# Substitutions in a minibinder against nucleoside 2-deoxyribosyltransferase

The target is nucleoside 2-deoxyribosyltransferase from Pseudomonadota.

Target sequence: MKAYLAGPDVFRTDSIDHGQYLKKLCEEVGLTGLYPLDNSIPDDLDKASMAQWICQQNMAMLEGADVVIANLSNFRGAEPDSGTVFEVGVAVALGKPVWAYFPQQGSMRQQIKTDDNGLCPEAMFVEDFGLPRNLMLACQWAGSSSTVEQAIRSAAELLQSNHTKPDYTPRMG

Starting binder sequence: GLERMLEEGRRYQALKKSGNLTDEDRERVIREFRKYLKERDPDLDFSDEEVRRGFKYFLVYNVGLD

All structures and effects on binding described here are computed predictions, not measurements.

## Binder helices 2 and 3

The first mutant changes binder tyrosine 57 to phenylalanine and is predicted to leave binding about the same. Tyr57, in helix 3, lies against target Leu37, Asn39 and Ile41 and hydrogen bonds to the Asn39 backbone. Phenylalanine keeps the packing but lacks the hydroxyl for that bond, suggesting that the hydroxyl is dispensable. Elsewhere, binder Lys16 gains a salt bridge to target Asp44, and binder Arg53 leaves target Ser40. The starting design remains the parent sequence, on which the next mutant is built.

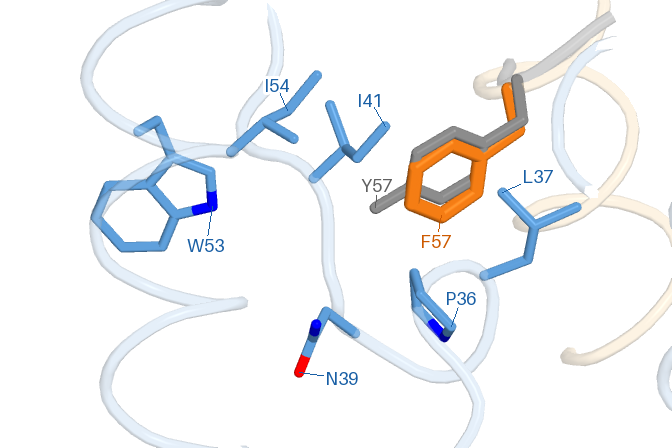
Binder tyrosine 57 (gray) to phenylalanine (orange), with target residues including Leu37, Asn39 and Ile41 in blue. In every panel, a dashed line is a polar contact in that particular model; the text goes by what most predictions agree on, which may be fewer bonds.

Changing binder tyrosine 57 to serine is expected to reduce affinity. The mutant cannot be placed reliably on the target, so its contacts are unknown. Since phenylalanine is tolerated, the likely cost is the ring, whose broad packing surface a small polar side chain cannot supply. Tyr57 stays.

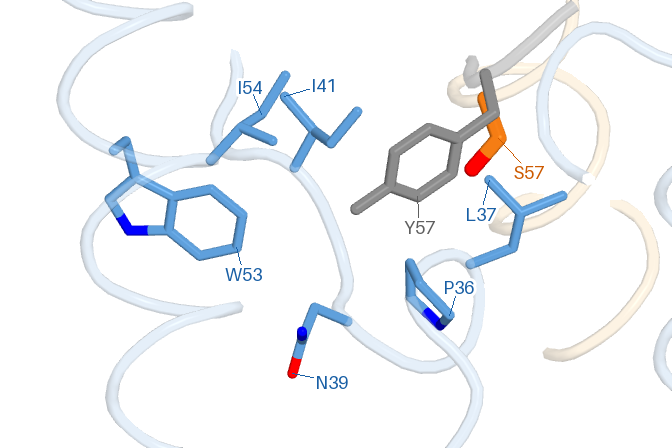
Binder tyrosine 57 to serine, beside target Leu37, Asn39 and Ile41.

In helix 2, binder arginine 40 to tryptophan has little predicted effect on binding. Arg40 hydrogen bonds to the backbone of target Thr13, rests against Asp14 and forms a salt bridge with Asp17. Tryptophan covers the same residues without the polar bonds. Binder Tyr36, Lys56 and Tyr57 gain hydrogen bonds to the target backbone, which may compensate. The substitution is not kept.

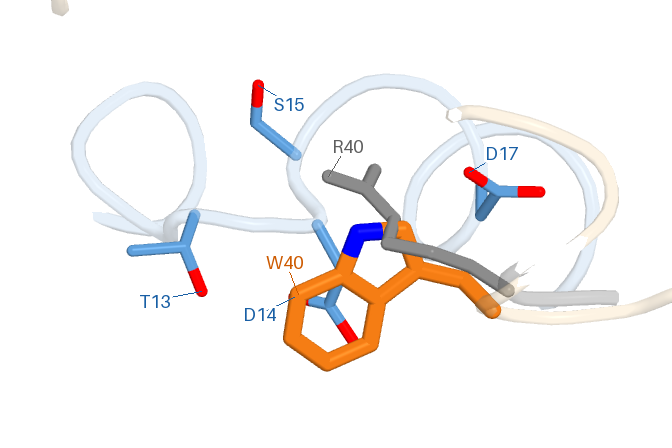
Binder arginine 40 to tryptophan, beside target Thr13, Asp14 and Asp17.

A double mutant in binder helix 3, arginine 53 to glutamine with tyrosine 61 to valine, is predicted to bind far worse. In the parent sequence, Arg53 hydrogen bonds to the backbone of target Leu37 and Asp38 and runs along Asp38, Asn39 and Ser40. Binder Tyr61 covers a hydrophobic patch of target Val10, Phe11 and Leu37. No dependable complex emerges, and this mutant alone cannot show which substitution is responsible. The pair is dropped.

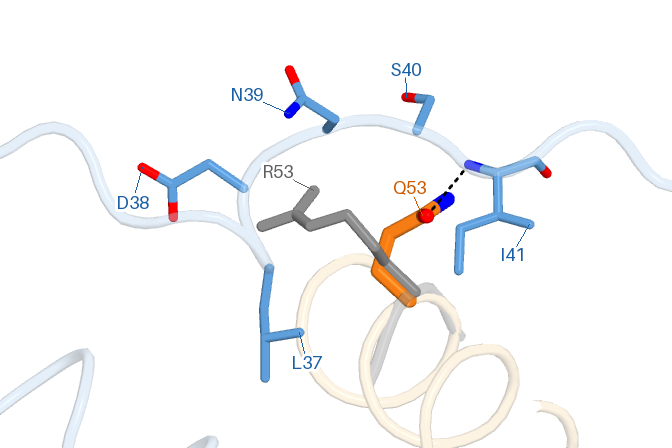
Binder arginine 53 to glutamine in the double mutant, with target Leu37 through Ile41.

On its own, binder arginine 53 to glutamine is expected neither to help nor to hurt. Glutamine gives up the arginine's hydrogen bonds but touches target Ser40 and bonds to the Ile41 backbone, apparently a fair exchange. This points to valine at binder position 61, alone or in combination, as the cause of the preceding loss. The parent sequence is unchanged.

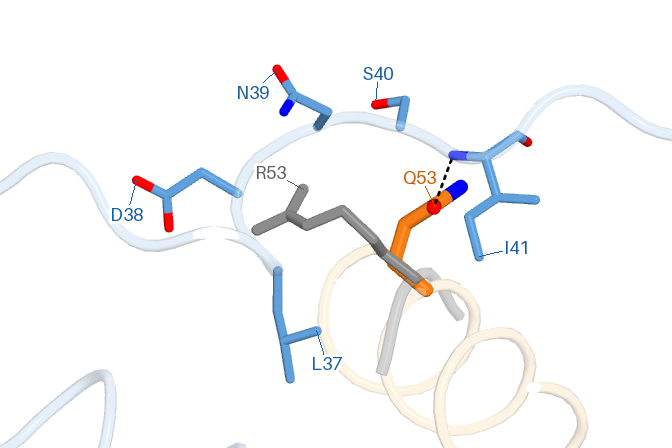
Binder arginine 53 to glutamine alone, with target Leu37 through Ile41.

Binder glutamate 50 to proline is predicted to diminish binding sharply. Glu50 only grazes target Gln20, so lost contact hardly explains the result, and the mutant has no reliable bound arrangement. Proline restricts the backbone and lacks an amide hydrogen, so it may distort helix 3, which carries much of the interface. Glu50 is retained.

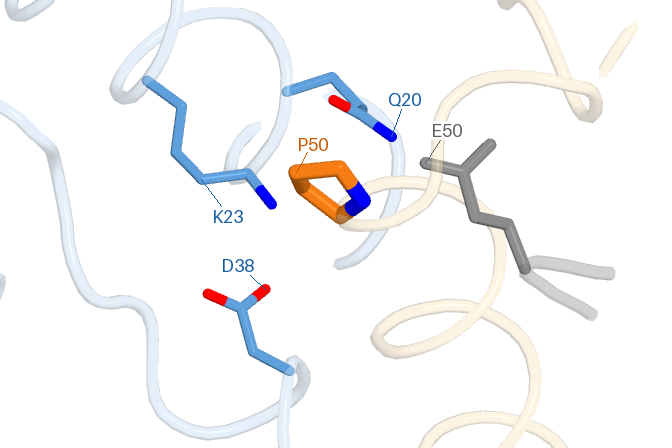
Binder glutamate 50 to proline, laid onto the earlier design's pose near target Gln20, Lys23 and Asp38.

## The binder's C-terminal loop

Changing binder leucine 65 to methionine is expected to enhance affinity. Both side chains sit against target Lys47 and Met50, but Met65 adds a hydrogen bond from its backbone to Lys47. Its flexible, unbranched side chain may let the loop settle more comfortably. Binder Lys16 also gains a salt bridge to target Asp44, while binder Arg53 loses touch with target Ser40. This mutant becomes the parent sequence.

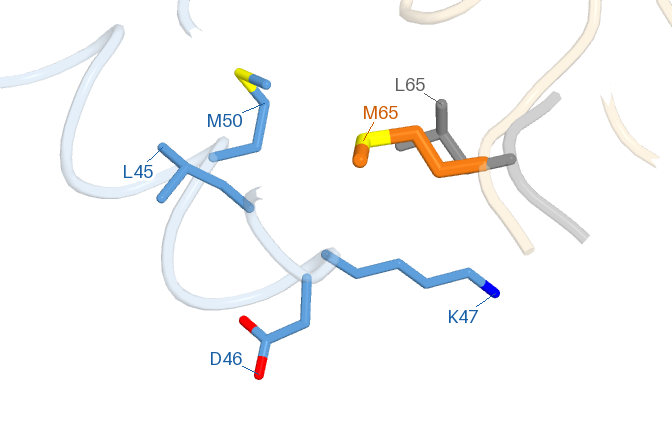
Binder leucine 65 to methionine, beside target Lys47 and Met50.

With binder methionine 65 changed to isoleucine, the design is predicted to bind worse. The backbone hydrogen bond and the packing against target Lys47 and Met50 persist, so local contacts do not explain the decline. Farther away, binder Tyr57 gains packing with target Asn39 and binder Lys16 loses its salt bridge. Methionine now outperforms both branched residues, consistent with a preference for flexibility, and it stays.

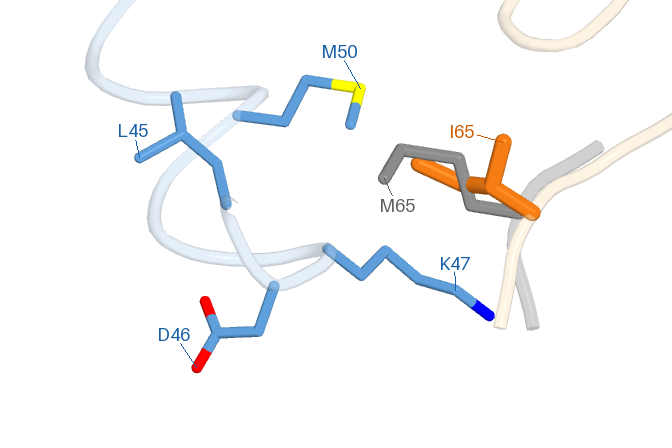
Binder methionine 65 to isoleucine, beside target Lys47 and Met50.

## The binder's helices and chain ends

In helix 2, binder leucine 37 to isoleucine is expected to hurt binding. Leucine meets target Ile16 in a hydrophobic contact, whereas isoleucine, branched closer to the backbone, merely brushes target Asp17. The salt bridges from binder Lys16 and Lys56 to target Asp44 and Asp43 also disappear. These losses seem to outweigh added contacts from binder Arg53 and Tyr57, and leucine is retained.

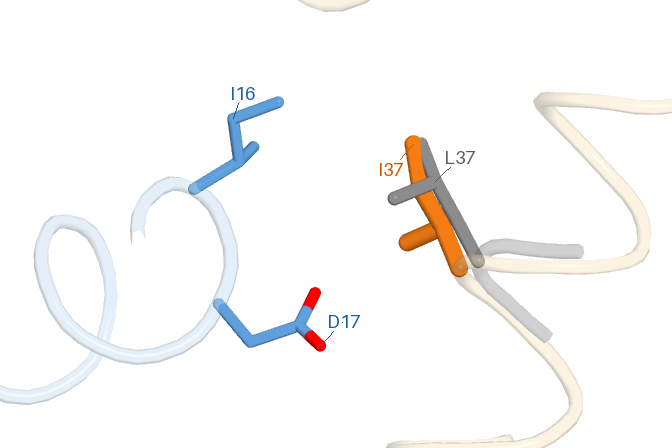
Binder leucine 37 to isoleucine, beside target Ile16 and Asp17.

Combining binder tyrosine 61 to glutamine with asparagine 62 to arginine is expected to reduce affinity greatly. The mutant yields no trustworthy complex. In the parent sequence, Asn62 scarcely reaches target Arg12, and an arginine there could bring like charges together. Glutamine at position 61 would also offer a polar amide to the hydrophobic patch around target Phe11. Either could contribute, and neither is carried forward.

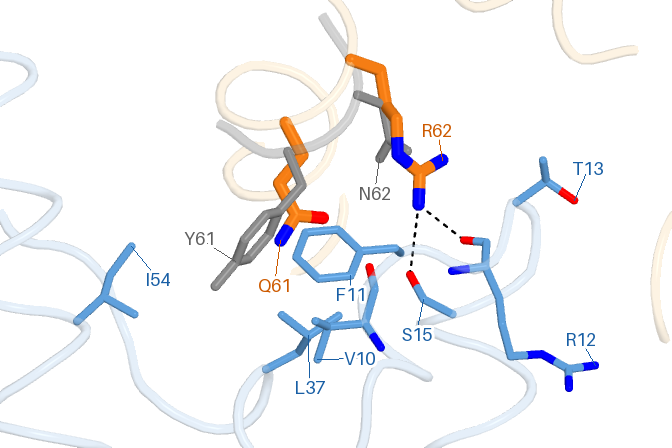
Binder tyrosine 61 to glutamine and asparagine 62 to arginine, near target Val10, Phe11, Arg12 and Leu37.

The mutant carrying binder lysine 16 to threonine and arginine 53 to methionine is predicted to bind worse. In helix 1, the short, neutral Thr16 loses the salt bridge to target Asp44 and finds no lasting replacement. Met53 trades a hydrogen bond to the target Leu37 backbone and contact with Asp38 for packing against Ser40 and Ile41. Binder Arg40 also loses its salt bridge to target Asp17. The loss of polar contacts is a plausible cause, though it cannot be assigned to one substitution. Both are discarded.

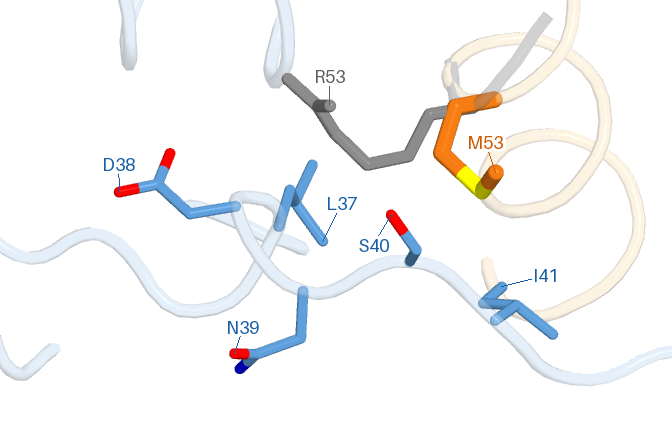
Binder arginine 53 to methionine, with target Leu37 through Ile41.

Together, binder lysine 56 to glutamate and valine 60 to alanine are predicted to diminish binding severely. In the parent sequence, Lys56 lies along target Ile41 and pairs with Asp43, while Val60, a turn further along helix 3, touches target Met50. The mutant's placement is uncertain, but glutamate would face a like charge and alanine would offer less hydrophobic surface. Their separate costs are unknown, and the parent sequence stands.

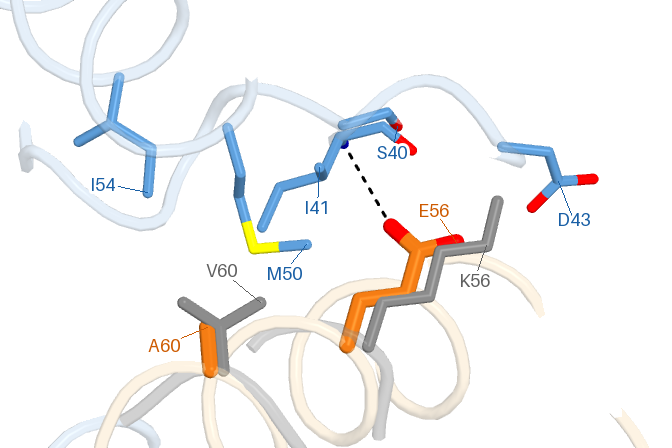
Binder lysine 56 to glutamate and valine 60 to alanine, near target Ile41, Asp43 and Met50.

Binder tyrosine 57 to asparagine is expected to hurt binding badly. In the current parent sequence, Tyr57 hydrogen bonds to the backbone of target Pro36 and Asn39 and contacts Leu37 and Ile41. Asparagine reaches only target Leu37, touching it and bonding to its backbone. Target Ile41 also loses contact with binder Lys56, although it gains one with binder Val60. As with serine, a small polar residue seems unable to replace the ring, so Tyr57 stays.

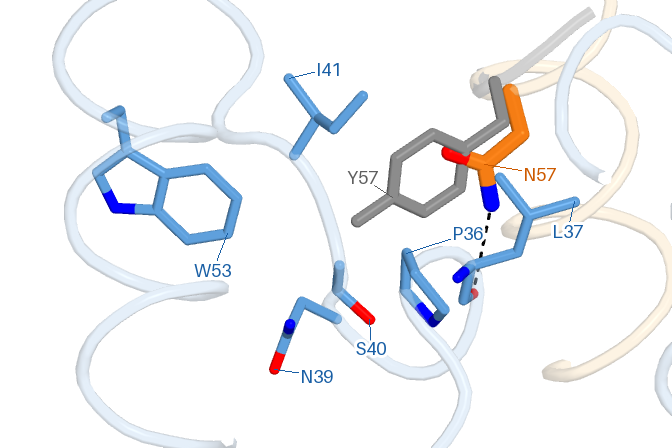
Binder tyrosine 57 to asparagine, beside target Pro36, Leu37, Asn39 and Ile41.

Pairing binder leucine 2 to glutamine with tyrosine 61 to phenylalanine is expected to reduce affinity. Leu2, in helix 1, rests on target Thr13, which glutamine hardly reaches. Phe61 keeps target Phe11 and Leu37 but exchanges Val10 for Ile54. The cost could come from the looser helix 1 contact, the altered ring contacts or both, so it does not establish a need for the Tyr61 hydroxyl. Neither substitution is kept.

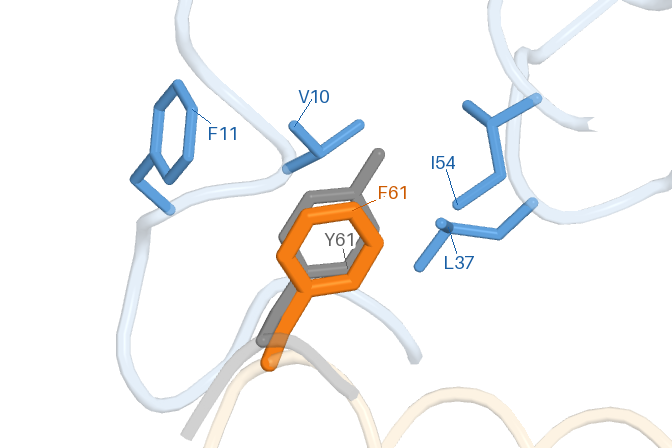
Binder tyrosine 61 to phenylalanine, among target Val10, Phe11, Leu37 and Ile54.

A mutant with binder lysine 16 to tyrosine and aspartate 66 to asparagine is predicted to bind much worse. Tyr16 replaces the salt bridge to target Asp44 with a hydrogen bond. At the binder's C terminus, residue 66 only skims target Lys47 before and after, and binder Val60 loses contact with target Met50. Each substitution removes a charge near an opposite one on the target, which may matter, although the contacts only partly explain so large a decline. Both are rejected.

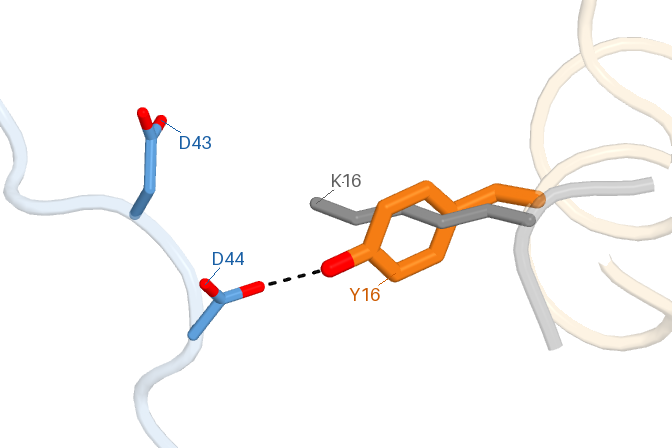
Binder lysine 16 to tyrosine, beside target Asp43 and Asp44.

## The loop between binder helices 2 and 3

Binder phenylalanine 46 to tyrosine is predicted to boost binding. The ring stays against target Ile16 and Gln20, and the residue gains a hydrogen bond to target Asp17. The benefit probably comes from placing a hydroxyl within reach of an acceptor without sacrificing any packing. Tyr46 joins Met65 in the parent sequence.

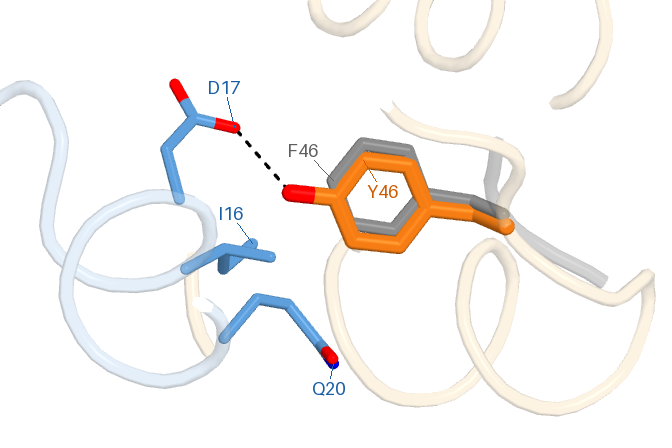
Binder phenylalanine 46 to tyrosine, beside target Ile16, Asp17 and Gln20.

Changing binder aspartate 41 to asparagine and leucine 44 to alanine is expected to enhance affinity. Asp41 has no persistent target contact, whereas Asn41 settles against target Asp17, and Ala44 gives up the leucine's contact with that same residue. Binder Lys16 gains a hydrogen bond to the target Asp43 backbone, while binder Arg40 loses its salt bridge to target Asp17. Removing a negative charge near that aspartate may ease repulsion, and alanine may make room, but neither substitution is tested alone. Both are carried forward.

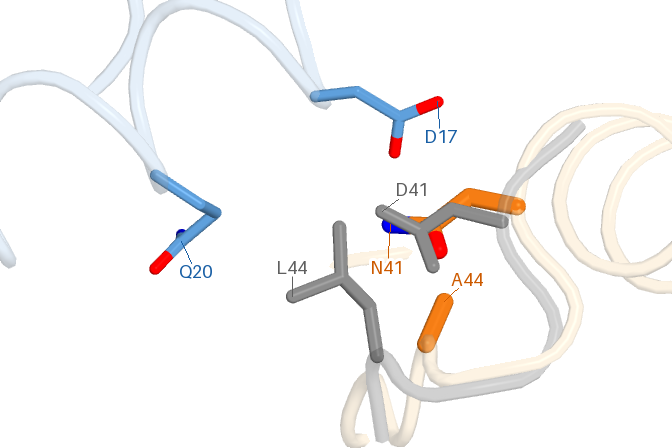
Binder aspartate 41 to asparagine and leucine 44 to alanine, near target Asp17 and Gln20.

## The interface as a whole

The best design carries aspartate 41 to asparagine, leucine 44 to alanine, phenylalanine 46 to tyrosine and leucine 65 to methionine. It is predicted to bind far better than the starting design, and its interface is modelled with confidence.

Final binder sequence: GLERMLEEGRRYQALKKSGNLTDEDRERVIREFRKYLKERNPDADYSDEEVRRGFKYFLVYNVGMD

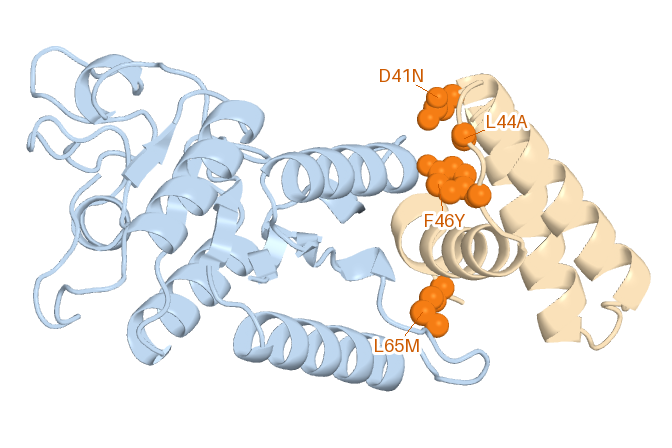
The final complex, with the target in pale blue, the binder in pale orange and side chains that differ from the start as orange spheres.

The predictions favor an interface built around aromatic residues in binder helix 3. Position 57 needs a ring against target Leu37 and Ile41, with tyrosine and phenylalanine performing alike in the starting design. Tyrosine is the best-supported choice at position 61, over target Val10, Phe11 and Leu37, although every replacement there comes with a second substitution. Hydrophobic support comes from binder Val60 and a flexible Met65, both against target Met50. In helix 2, binder Phe33 meets target Ile16, and leucine is preferred to isoleucine at position 37.

Around the target's acidic residues, the predictions favor hydrogen bond donors and positive charges: binder Tyr46 and a neutral Asn41 (accompanied by Ala44) near target Asp17, and binder Lys16 and Lys56 near target Asp43 and Asp44. Binder positions 40 and 53 are more permissive, accepting tryptophan and glutamine respectively. The clearest things to avoid are small polar residues at position 57 and proline at position 50, with a smaller predicted penalty for isoleucine at position 65. On the less direct evidence of double mutants, a binder should also avoid losing the ring at position 61 or the positive charges at positions 16 and 56.